The target is the Antitoxin SocA-like Panacea domain-containing protein.

Target sequence: MFCEEKVAQMAAYLLHKRGGRMAYLKLMKLLYLADRVSMNNYGYPITGDRMVSMPKGPVLSQTLNLITGDYASDEFGWGAWIKSEKNYEISLRRKNVTRDDFESLSDAELGVLDAIWRQFGHMSRFDIVEYTHKHCTEWQDPGGSSYPISPSSIFIAVGKSPEVAEKLARELIERQQLDCFLQGLR

Starting minibinder sequence: SLREALEALLEFVQMKYNINILKFIDLIDKNGNPSDEQVESFEERQKAFKAAREIIRELIKEV

A model of the two together, with the target as the first chain:
């Protein structure tokens, strides 16, 4: 299930490491790769977003809507942490943040973001896009459109056998269905 | 249902809006400053997608 507050804090954490400002496309790719690493390591994404193939590589669908400013955001989520800038850039709204300020993210989730920053933080948005085209085999070039990316294709792409990938994908879907049911009871 | 169909259409239009932005960024990255014609074409598409999106959002409110 998509968690706007978590993705806002993931974005804010990466912006903080960058020095407060980043290009839309670079941030989007870092967030996609973070969810991908979490799926590899723990069987679950951090954001719970829909993963989609687009012409410039894979994206997180609802997160991209937040980045481009086309989706109404929770005042306690994206808009509390993130500010849109001109020239397709995005910035951290808060000053003087520390690791302890990211209360919606576990130590494990912050560890994923640290690993993503270590591996990809130095790369340009062009280099990250090329990386996703070459190495994210779950991505299919959609031409002028988009295609959904299934959880099983991601599990296969990160090295799980087809059998394990199918099992993990079923467990993820069942977890999401259970979460929806439990929220309906409250 | 009608609501589900409208929400799918809204998602499609939002996707097209985002794709148009990504294509324009790619154009700038590859060619440098865009021509006046390229800027106008981009802005016309964005205006159309924004208008379609607003209409669909209003229809969803009525359902």
């Amino acid at each position: 299930m998509f968690c706007e507050e978590k993705v806002a804090q993931m974005a804010a954490y990466l912006l903080h490491k960058r020095g407060g400002r980043m290009a839309y496309l670079k941030l989007m790719k870092l967030l996609y790769l973070a969810d991908r690493v979490s799926m590899n390591n723990y069987g679950y994404p951090i954001t719970g977003d829909r993963m989609v193939s687009m012409p410039k590589g894979p994206v997180l669908s609802q997160t991209l809507n937040l980045i481009t400013g086309d989706y109404a955001s929770d005042e306690f989520g994206w808009g509390a942490w993130i500010k849109s800038e001109k020239n397709y850039e995005i910035s951290l709204r808060r000053k003087n943040v520390t690791r302890d300020d990211f209360e919606s993210l576990s130590d494990a989730e912050l560890g994923v973001l640290d690993a993503i920053w270590r591996q990809f933080g130095h790369m340009s948005r062009f280099d990250i896009v090329e990386y996703t085209h070459k190495h994210c085999t779950e991505w299919q070039d959609p031409g002028g459109s988009s295609y959904p990316i299934s959880p099983s294709s991601i599990f296969i792409a990160v090295g799980k056998s087809p059998e394990v990938a199918e099992k993990l994908a079923r467990e993820l879907i069942e977890r999401q269905q259970l979460d929806c049911f439990l929220q309906g009871l409250r | 249902s009608l609501r589900e169909a409208l929400e799918a259409l809204l998602e499609f239009v939002q996707m097209k809006y985002n794709i148009n932005i990504l294509k324009f960024i790619d154009l700038i990255d590859k060619n440098g400053n865009p021509s006046d014609e390229q800027v106008e074409s981009f802005e016309e598409r964005q205006k159309a997608f924004k208008a379609a999106r607003e209409i669909i959002r209003e229809l969803i409110k009525e359902v």

All structures and effects described here are computed rather than measured, and come from comparing the predicted interfaces of the designs.

The first mutant carries I25M/I28E. In the starting design, binder Ile25 rests against target Tyr88, while Ile28, a turn further along the first helix, has no stable partner. The modelled interaction gets much stronger, and this mutant becomes the working design. Met25 lies against target Tyr24 and Lys56 as well as Tyr88, and Glu28 hydrogen-bonds to Tyr88. Nearby, binder Asp29 gains a salt bridge to target Lys56, and binder Phe24 loses its packing against Tyr88. The flexible methionine probably reaches further than the branched isoleucine, while glutamate offers the tyrosine a polar partner, although their contributions cannot be separated.

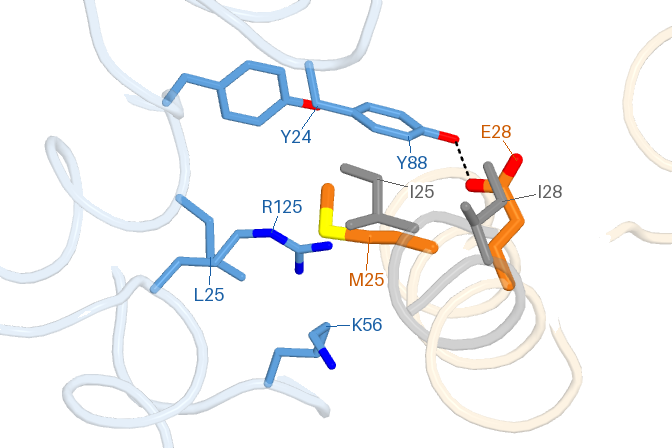
I25M/I28E is shown beside target Tyr24, Lys56 and Tyr88, with old side chains in gray, new ones in orange and target residues in blue. Here and below, any dashes link polar atoms that lie close in one sampled model; the text counts only contacts that most of the models share.

The next mutant is M15A/L22W/K47A. Binder Met15 only grazes target Arg50, Met54 and Ser146, binder Leu22 sits against Met54, and Lys47, on the binder's second helix, makes no lasting contact. Computed binding goes up, and all three edits are kept. Trp22 hydrogen-bonds to target Tyr24 and nestles among Leu25, Met54, Lys56 and Leu64. Among other shifts, binder Lys16 gains a hydrogen bond to the backbone of target Gly144, and binder Asp29 loses its bridge to Lys56. A large ring with a hydrogen-bond donor suits this mostly nonpolar patch, so tryptophan is a plausible contributor, though it is not tested alone.

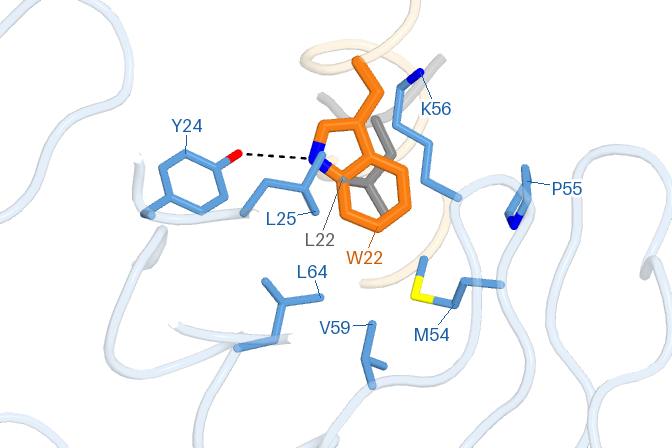
L22W is shown among target Tyr24, Leu25, Met54, Lys56 and Leu64.

E11K/I21M/D26N alters three contacts on the binder's first helix. Glu11 forms a salt bridge with target Arg50, Ile21 lies against target Thr68 and Tyr88, and Asp26 pairs with target Lys56. This mutant is predicted to bind far worse and is discarded. It cannot be placed reliably on the target, so its contacts are unknown. Reversing a charge beside arginine, removing one beside lysine and reshaping a packed side chain could each contribute.

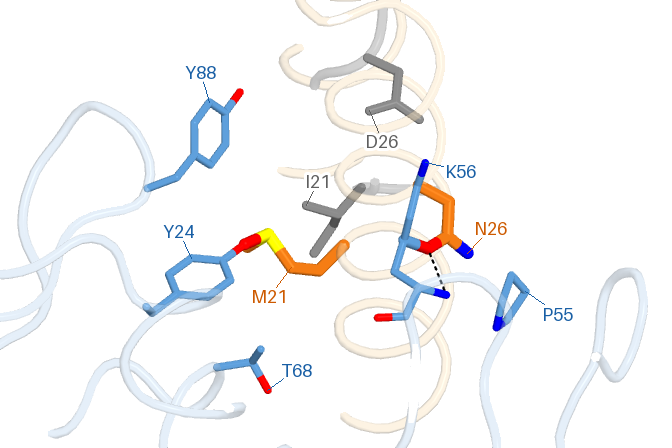
I21M and D26N are shown with target Lys56, Thr68 and Tyr88.

In K16T/I21Y/K50R, the replaced binder residues are Lys16, which hydrogen-bonds to the backbone of target Gly144, Ile21, which contacts target Thr68 and Tyr88, and Lys50, which brushes target Asp70. The modelled interaction gets weaker, leaving the working design unchanged. Thr16 and Arg50 have no stable partners, and Tyr21 meets target Tyr24 and Tyr88 but not Thr68. Binder Trp22 also loses its contact with target Leu64. Threonine may be too short to reach the target loop, and the bulky tyrosine may shift the helix, at a cost that new contacts, such as binder Met25 with target Phe126, do not repay.

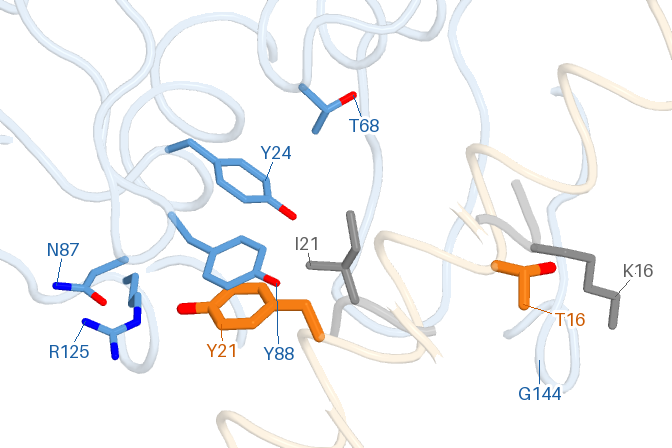
I21Y and K16T are shown with target Tyr24, Thr68, Tyr88 and Gly144.

A15G/I21V shortens two binder side chains: Ala15, in marginal contact with target Met54 and Ser146, and Ile21, against target Thr68 and Tyr88. Computed binding drops sharply, and neither edit is retained. No dependable arrangement of the complex emerges. Glycine may destabilize the helix, and valine may leave the space at position 21 underfilled.

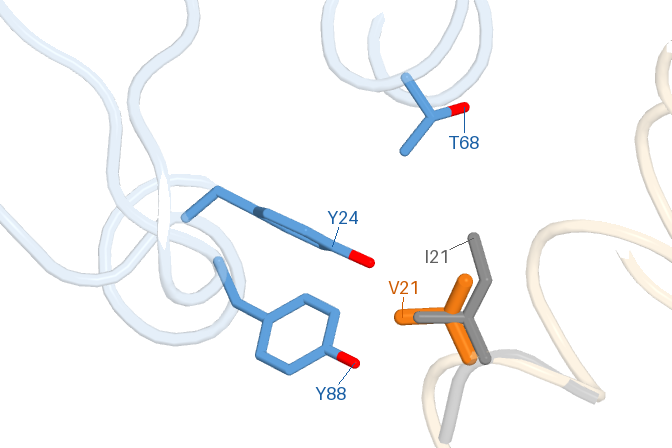
I21V is shown beside target Tyr24, Thr68 and Tyr88.

F24V/R57F edits both binder helices. Phe24 has only a glancing contact with target Tyr88, whereas Arg57 lies along target Tyr71 and hydrogen-bonds to it. The mutant is predicted to bind much worse and is set aside. Its position on the target is uncertain, so contacts do not explain the result. One possibility is that valine, a poor helix former, gives the first helix less support than phenylalanine.

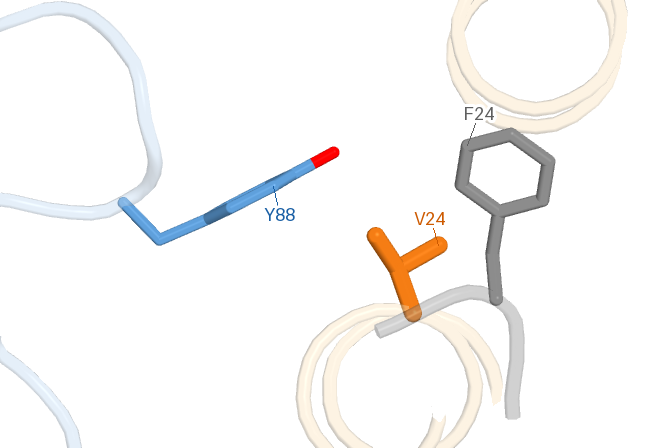
F24V is shown next to target Tyr88.

With I19R/R53H/R57Q, the edits fall on binder Ile19, which sits against target Met54, Pro55 and Ser145, binder Arg53, which forms a salt bridge with target Asp70, and binder Arg57, the partner of target Tyr71. The result is a far weaker modelled interaction, and the working design stays. The complex has no trustworthy geometry. A long, charged arginine would probably fit poorly against methionine and proline, but the second-helix edits cannot be excluded as causes.

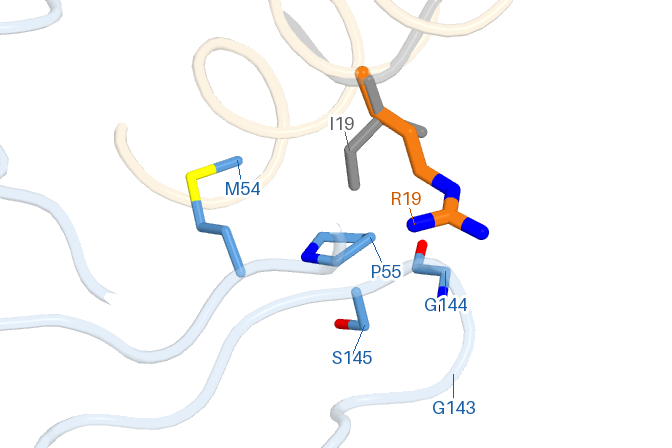
I19R, laid onto the earlier design's pose, is shown with target Met54, Pro55 and Ser145.

R53I/R57K/L59Q is confined to the binder's second helix, where Arg53 pairs with target Asp70, Arg57 contacts target Tyr71, and Leu59 has no regular target partner. This mutant is predicted to bind better and becomes the working design. None of the new residues, Ile53, Lys57 or Gln59, keeps a stable contact with the target, so the contacts do not account for the gain. The arginine interactions appear dispensable, which points more toward F24V and I19R in the preceding two mutants, without proving either responsible.

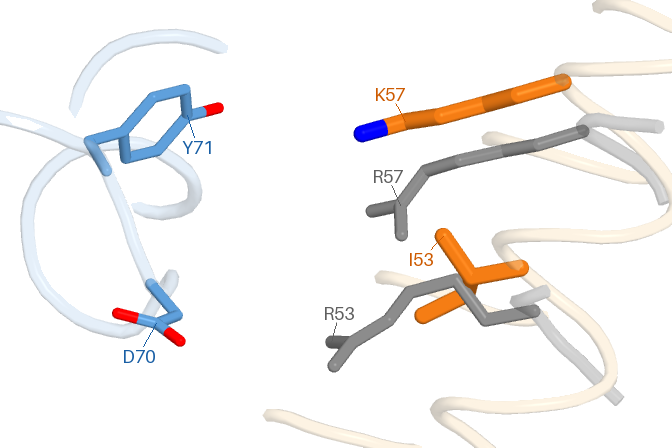
R53I and R57K are shown with target Asp70 and Tyr71.

In E11V/F12Y/Q38E, only binder Glu11 starts with a steady partner, packing against target Arg50 and forming a salt bridge with it; binder Phe12 and Gln38 have none. Computed binding is essentially unchanged, and the edits are not adopted. Val11 still leans on Arg50, and Tyr12 skims target Ser145 and Ser146. Nonpolar contact with the arginine side chain may be enough at position 11, even without the charge pair.

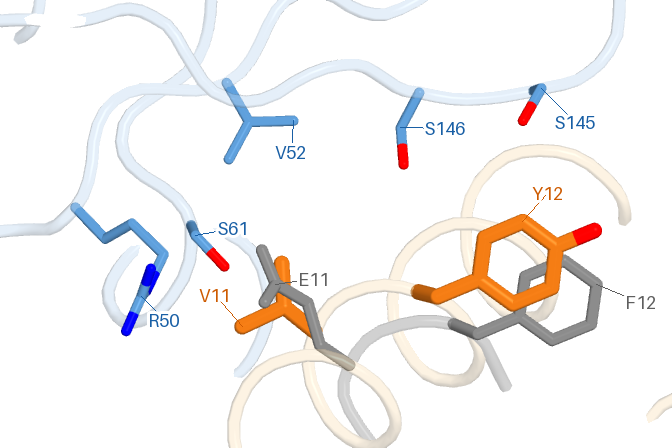
E11V and F12Y are shown with target Arg50, Ser145 and Ser146.

K16R/I21D/F24G replaces binder Lys16, bonded to the backbone of target Gly144, binder Ile21, seated against target Thr68 and Tyr88, and binder Phe24, at the edge of Tyr88. The modelled interaction weakens greatly, and the mutant is dropped. Arg16 preserves the backbone hydrogen bond, and Gly24 remains in faint contact with Tyr88. Asp21 hydrogen-bonds to target Tyr24 and touches Tyr88, but leaves Thr68. Although binder Trp22 and Met25 gain some contacts, Met25 loses target Lys56 and binder Glu28 loses its hydrogen bond to Tyr88. The likely costs are a charge in a site that suits isoleucine and a glycine within the helix.

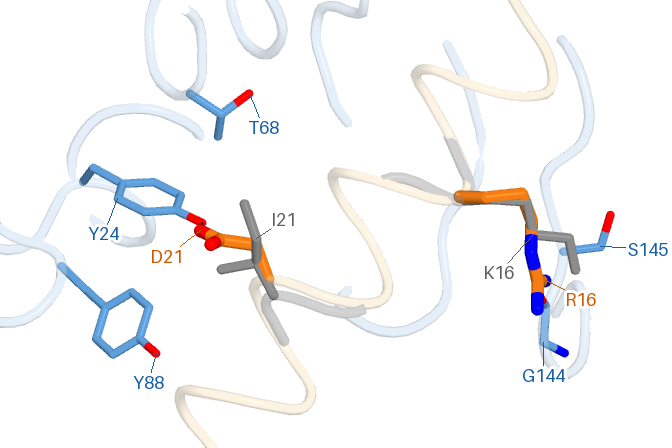
I21D and K16R are shown with target Tyr24, Thr68, Tyr88 and Gly144.

N18Q/F24V/D26L follows. Binder Asn18 hydrogen-bonds to target Asn65 and Thr68 while fitting against Leu64 and Thr68; binder Phe24 grazes target Tyr88, and binder Asp26 pairs with target Lys56. Computed binding goes down steeply, so the working design is retained. The prediction yields no reliable placement. Glutamine's extra methylene may misalign the amide, leucine cannot form a salt bridge, and F24V has already appeared in a mutant with a large predicted loss.

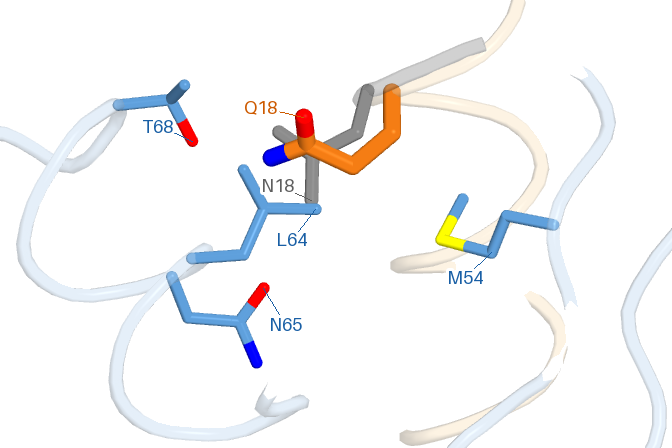
N18Q, laid onto the earlier design's pose, is shown with target Leu64, Asn65 and Thr68.

E11W/Y17E/I21F changes binder Glu11, the partner of target Arg50, binder Tyr17, which rests on target Thr68, and binder Ile21, which touches both Thr68 and target Tyr88. It is predicted to bind far worse and is not carried forward. Its contacts cannot be assigned with confidence. The new aromatic rings may crowd the interface, and glutamate at position 17 would replace a packing surface with a negative charge in the vicinity of target Asp70.

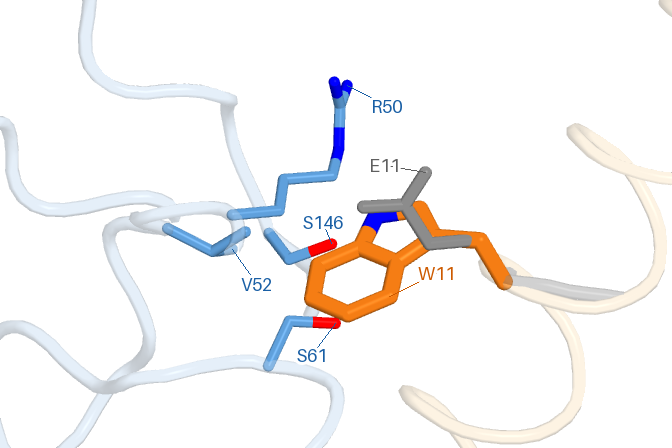
E11W, laid onto the earlier design's pose, is shown with target Arg50, Val52, Ser61 and Ser146.

In Y17F/E28D/K50F, the original binder residues are Tyr17, against target Thr68, Glu28, which both contacts and hydrogen-bonds to target Tyr88, and Lys50, in light contact with target Asp70. The modelled interaction becomes much weaker, and the edits are rejected. With no well-defined complex, the cause remains open. Aspartate may be too short to reach Tyr88, but removing the hydroxyl at position 17 or the positive charge near Asp70 could also matter.

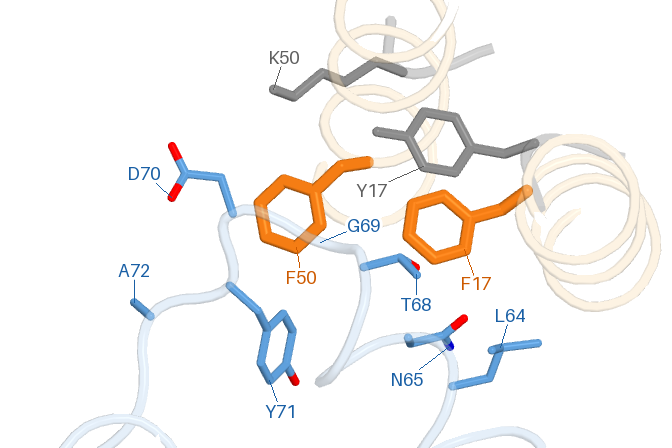
Y17F and K50F are shown with target Asn65, Thr68, Asp70 and Tyr71.

Q14E/M25V/D26E involves binder Gln14, which lies against target Asn65 and hydrogen-bonds to it, binder Met25, which spans target Lys56 and Tyr88, and binder Asp26, the salt-bridge partner of Lys56. Computed binding falls a long way, and the working design stands. The binder finds no convincing position. Valine restores a branched side chain, even shorter than the starting isoleucine, and probably lacks methionine's reach. The new charge at position 14 and the longer acid at position 26 may add to the loss.

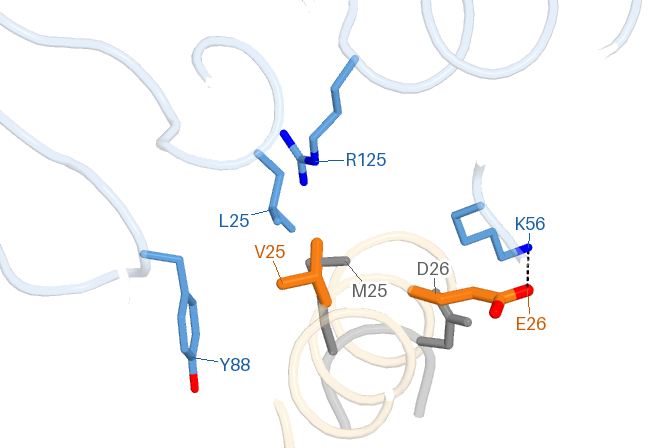
M25V and D26E are shown with target Leu25, Lys56, Tyr88 and Arg125.

Q14T/N18G/M25V replaces binder Gln14 and Asn18, which both hydrogen-bond to target Asn65, with Asn18 also engaging target Leu64 and Thr68, together with binder Met25 at target Lys56 and Tyr88. This mutant is predicted to bind much worse and is also left behind. Again the bound arrangement is uncertain. Removing both amides probably disrupts the hydrogen bonding around Asn65, and glycine may loosen the helix. M25V is shared with the previous mutant, but neither isolates it.

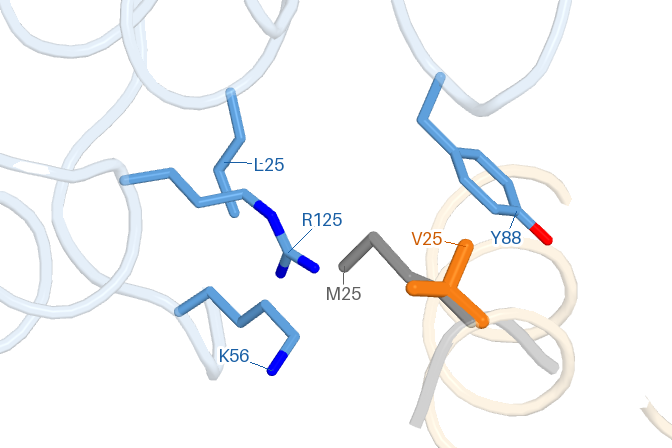
M25V, laid onto the earlier design's pose, is shown with target Lys56 and Tyr88.

E4A/E11V removes two binder acids: Glu4, which has no persistent target contact, and Glu11, which pairs with target Arg50. The modelled interaction stays about the same, and the working design is kept. Val11 again lies against Arg50, while binder Ala15 settles onto target Met54 and binder Tyr17 loses its packing with target Thr68. This second neutral result with E11V supports the inference that the salt bridge adds little beyond what valine provides.

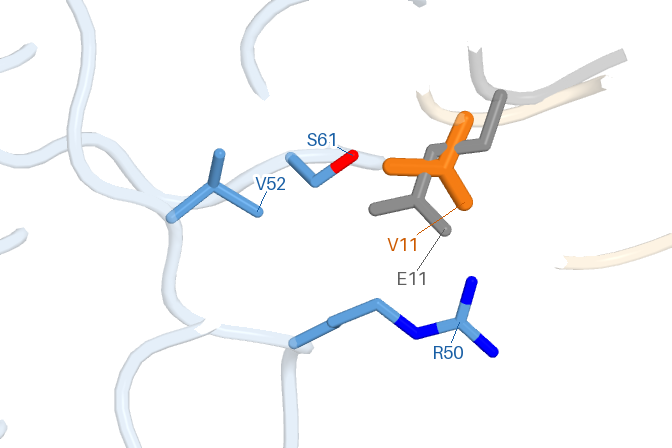
E11V is shown with target Arg50, Val52 and Ser61.

The best design overall is the working design reached with R53I/R57K/L59Q, which differs from the start by M15A/L22W/I25M/I28E/K47A/R53I/R57K/L59Q. It is predicted to bind far better than the starting design, and its interface is modelled with confidence.

Final sequence: SLREALEALLEFVQAKYNINIWKFMDLEDKNGNPSDEQVESFEERQAAFKAAIEIIKEQIKEV

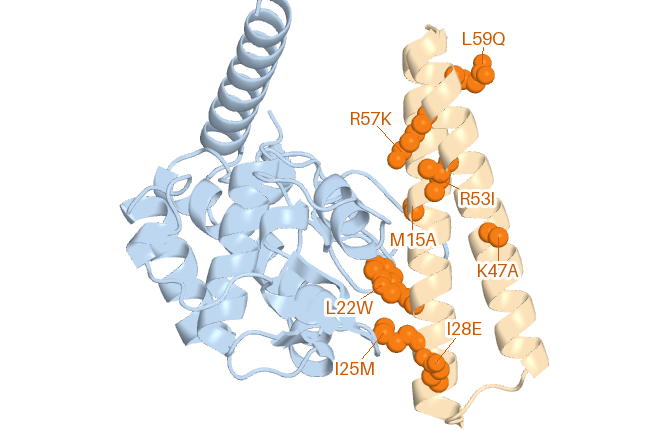
The whole final complex is shown with the target in pale blue, the binder in pale orange and the side chains that differ from the start as orange spheres.

For this target, the predictions favor a binder whose first helix carries the interface around a closely fitted nonpolar center. That center has Ile19 against target Met54 and Pro55, and Ile21 against target Thr68 and Tyr88. It also has a large aromatic, Trp22, covering target Leu25, Met54, Lys56 and Leu64 while hydrogen-bonding to Tyr24, and a long, flexible Met25 reaching target Lys56 and Tyr88. Polar binder residues surround it: the amides Gln14 and Asn18 at target Asn65, Lys16 at the backbone of target Gly144, and the acids Asp26, Glu28 and Asp29 at target Lys56, Tyr88 and Arg125, respectively. Binder position 11 accepts glutamate or valine, and the second helix appears not to need its arginine contacts with target Asp70 and Tyr71.

The predictions disfavor every tested mutant that replaces binder Tyr17, Asn18, Ile21, Phe24 or Asp26, even conservatively. They also argue against charge at positions 19 and 21, shorter side chains at 25 and 28, and glycine in the first helix. Because every mutant combines edits, these preferences are firmer for the binding face as a whole than for any single position.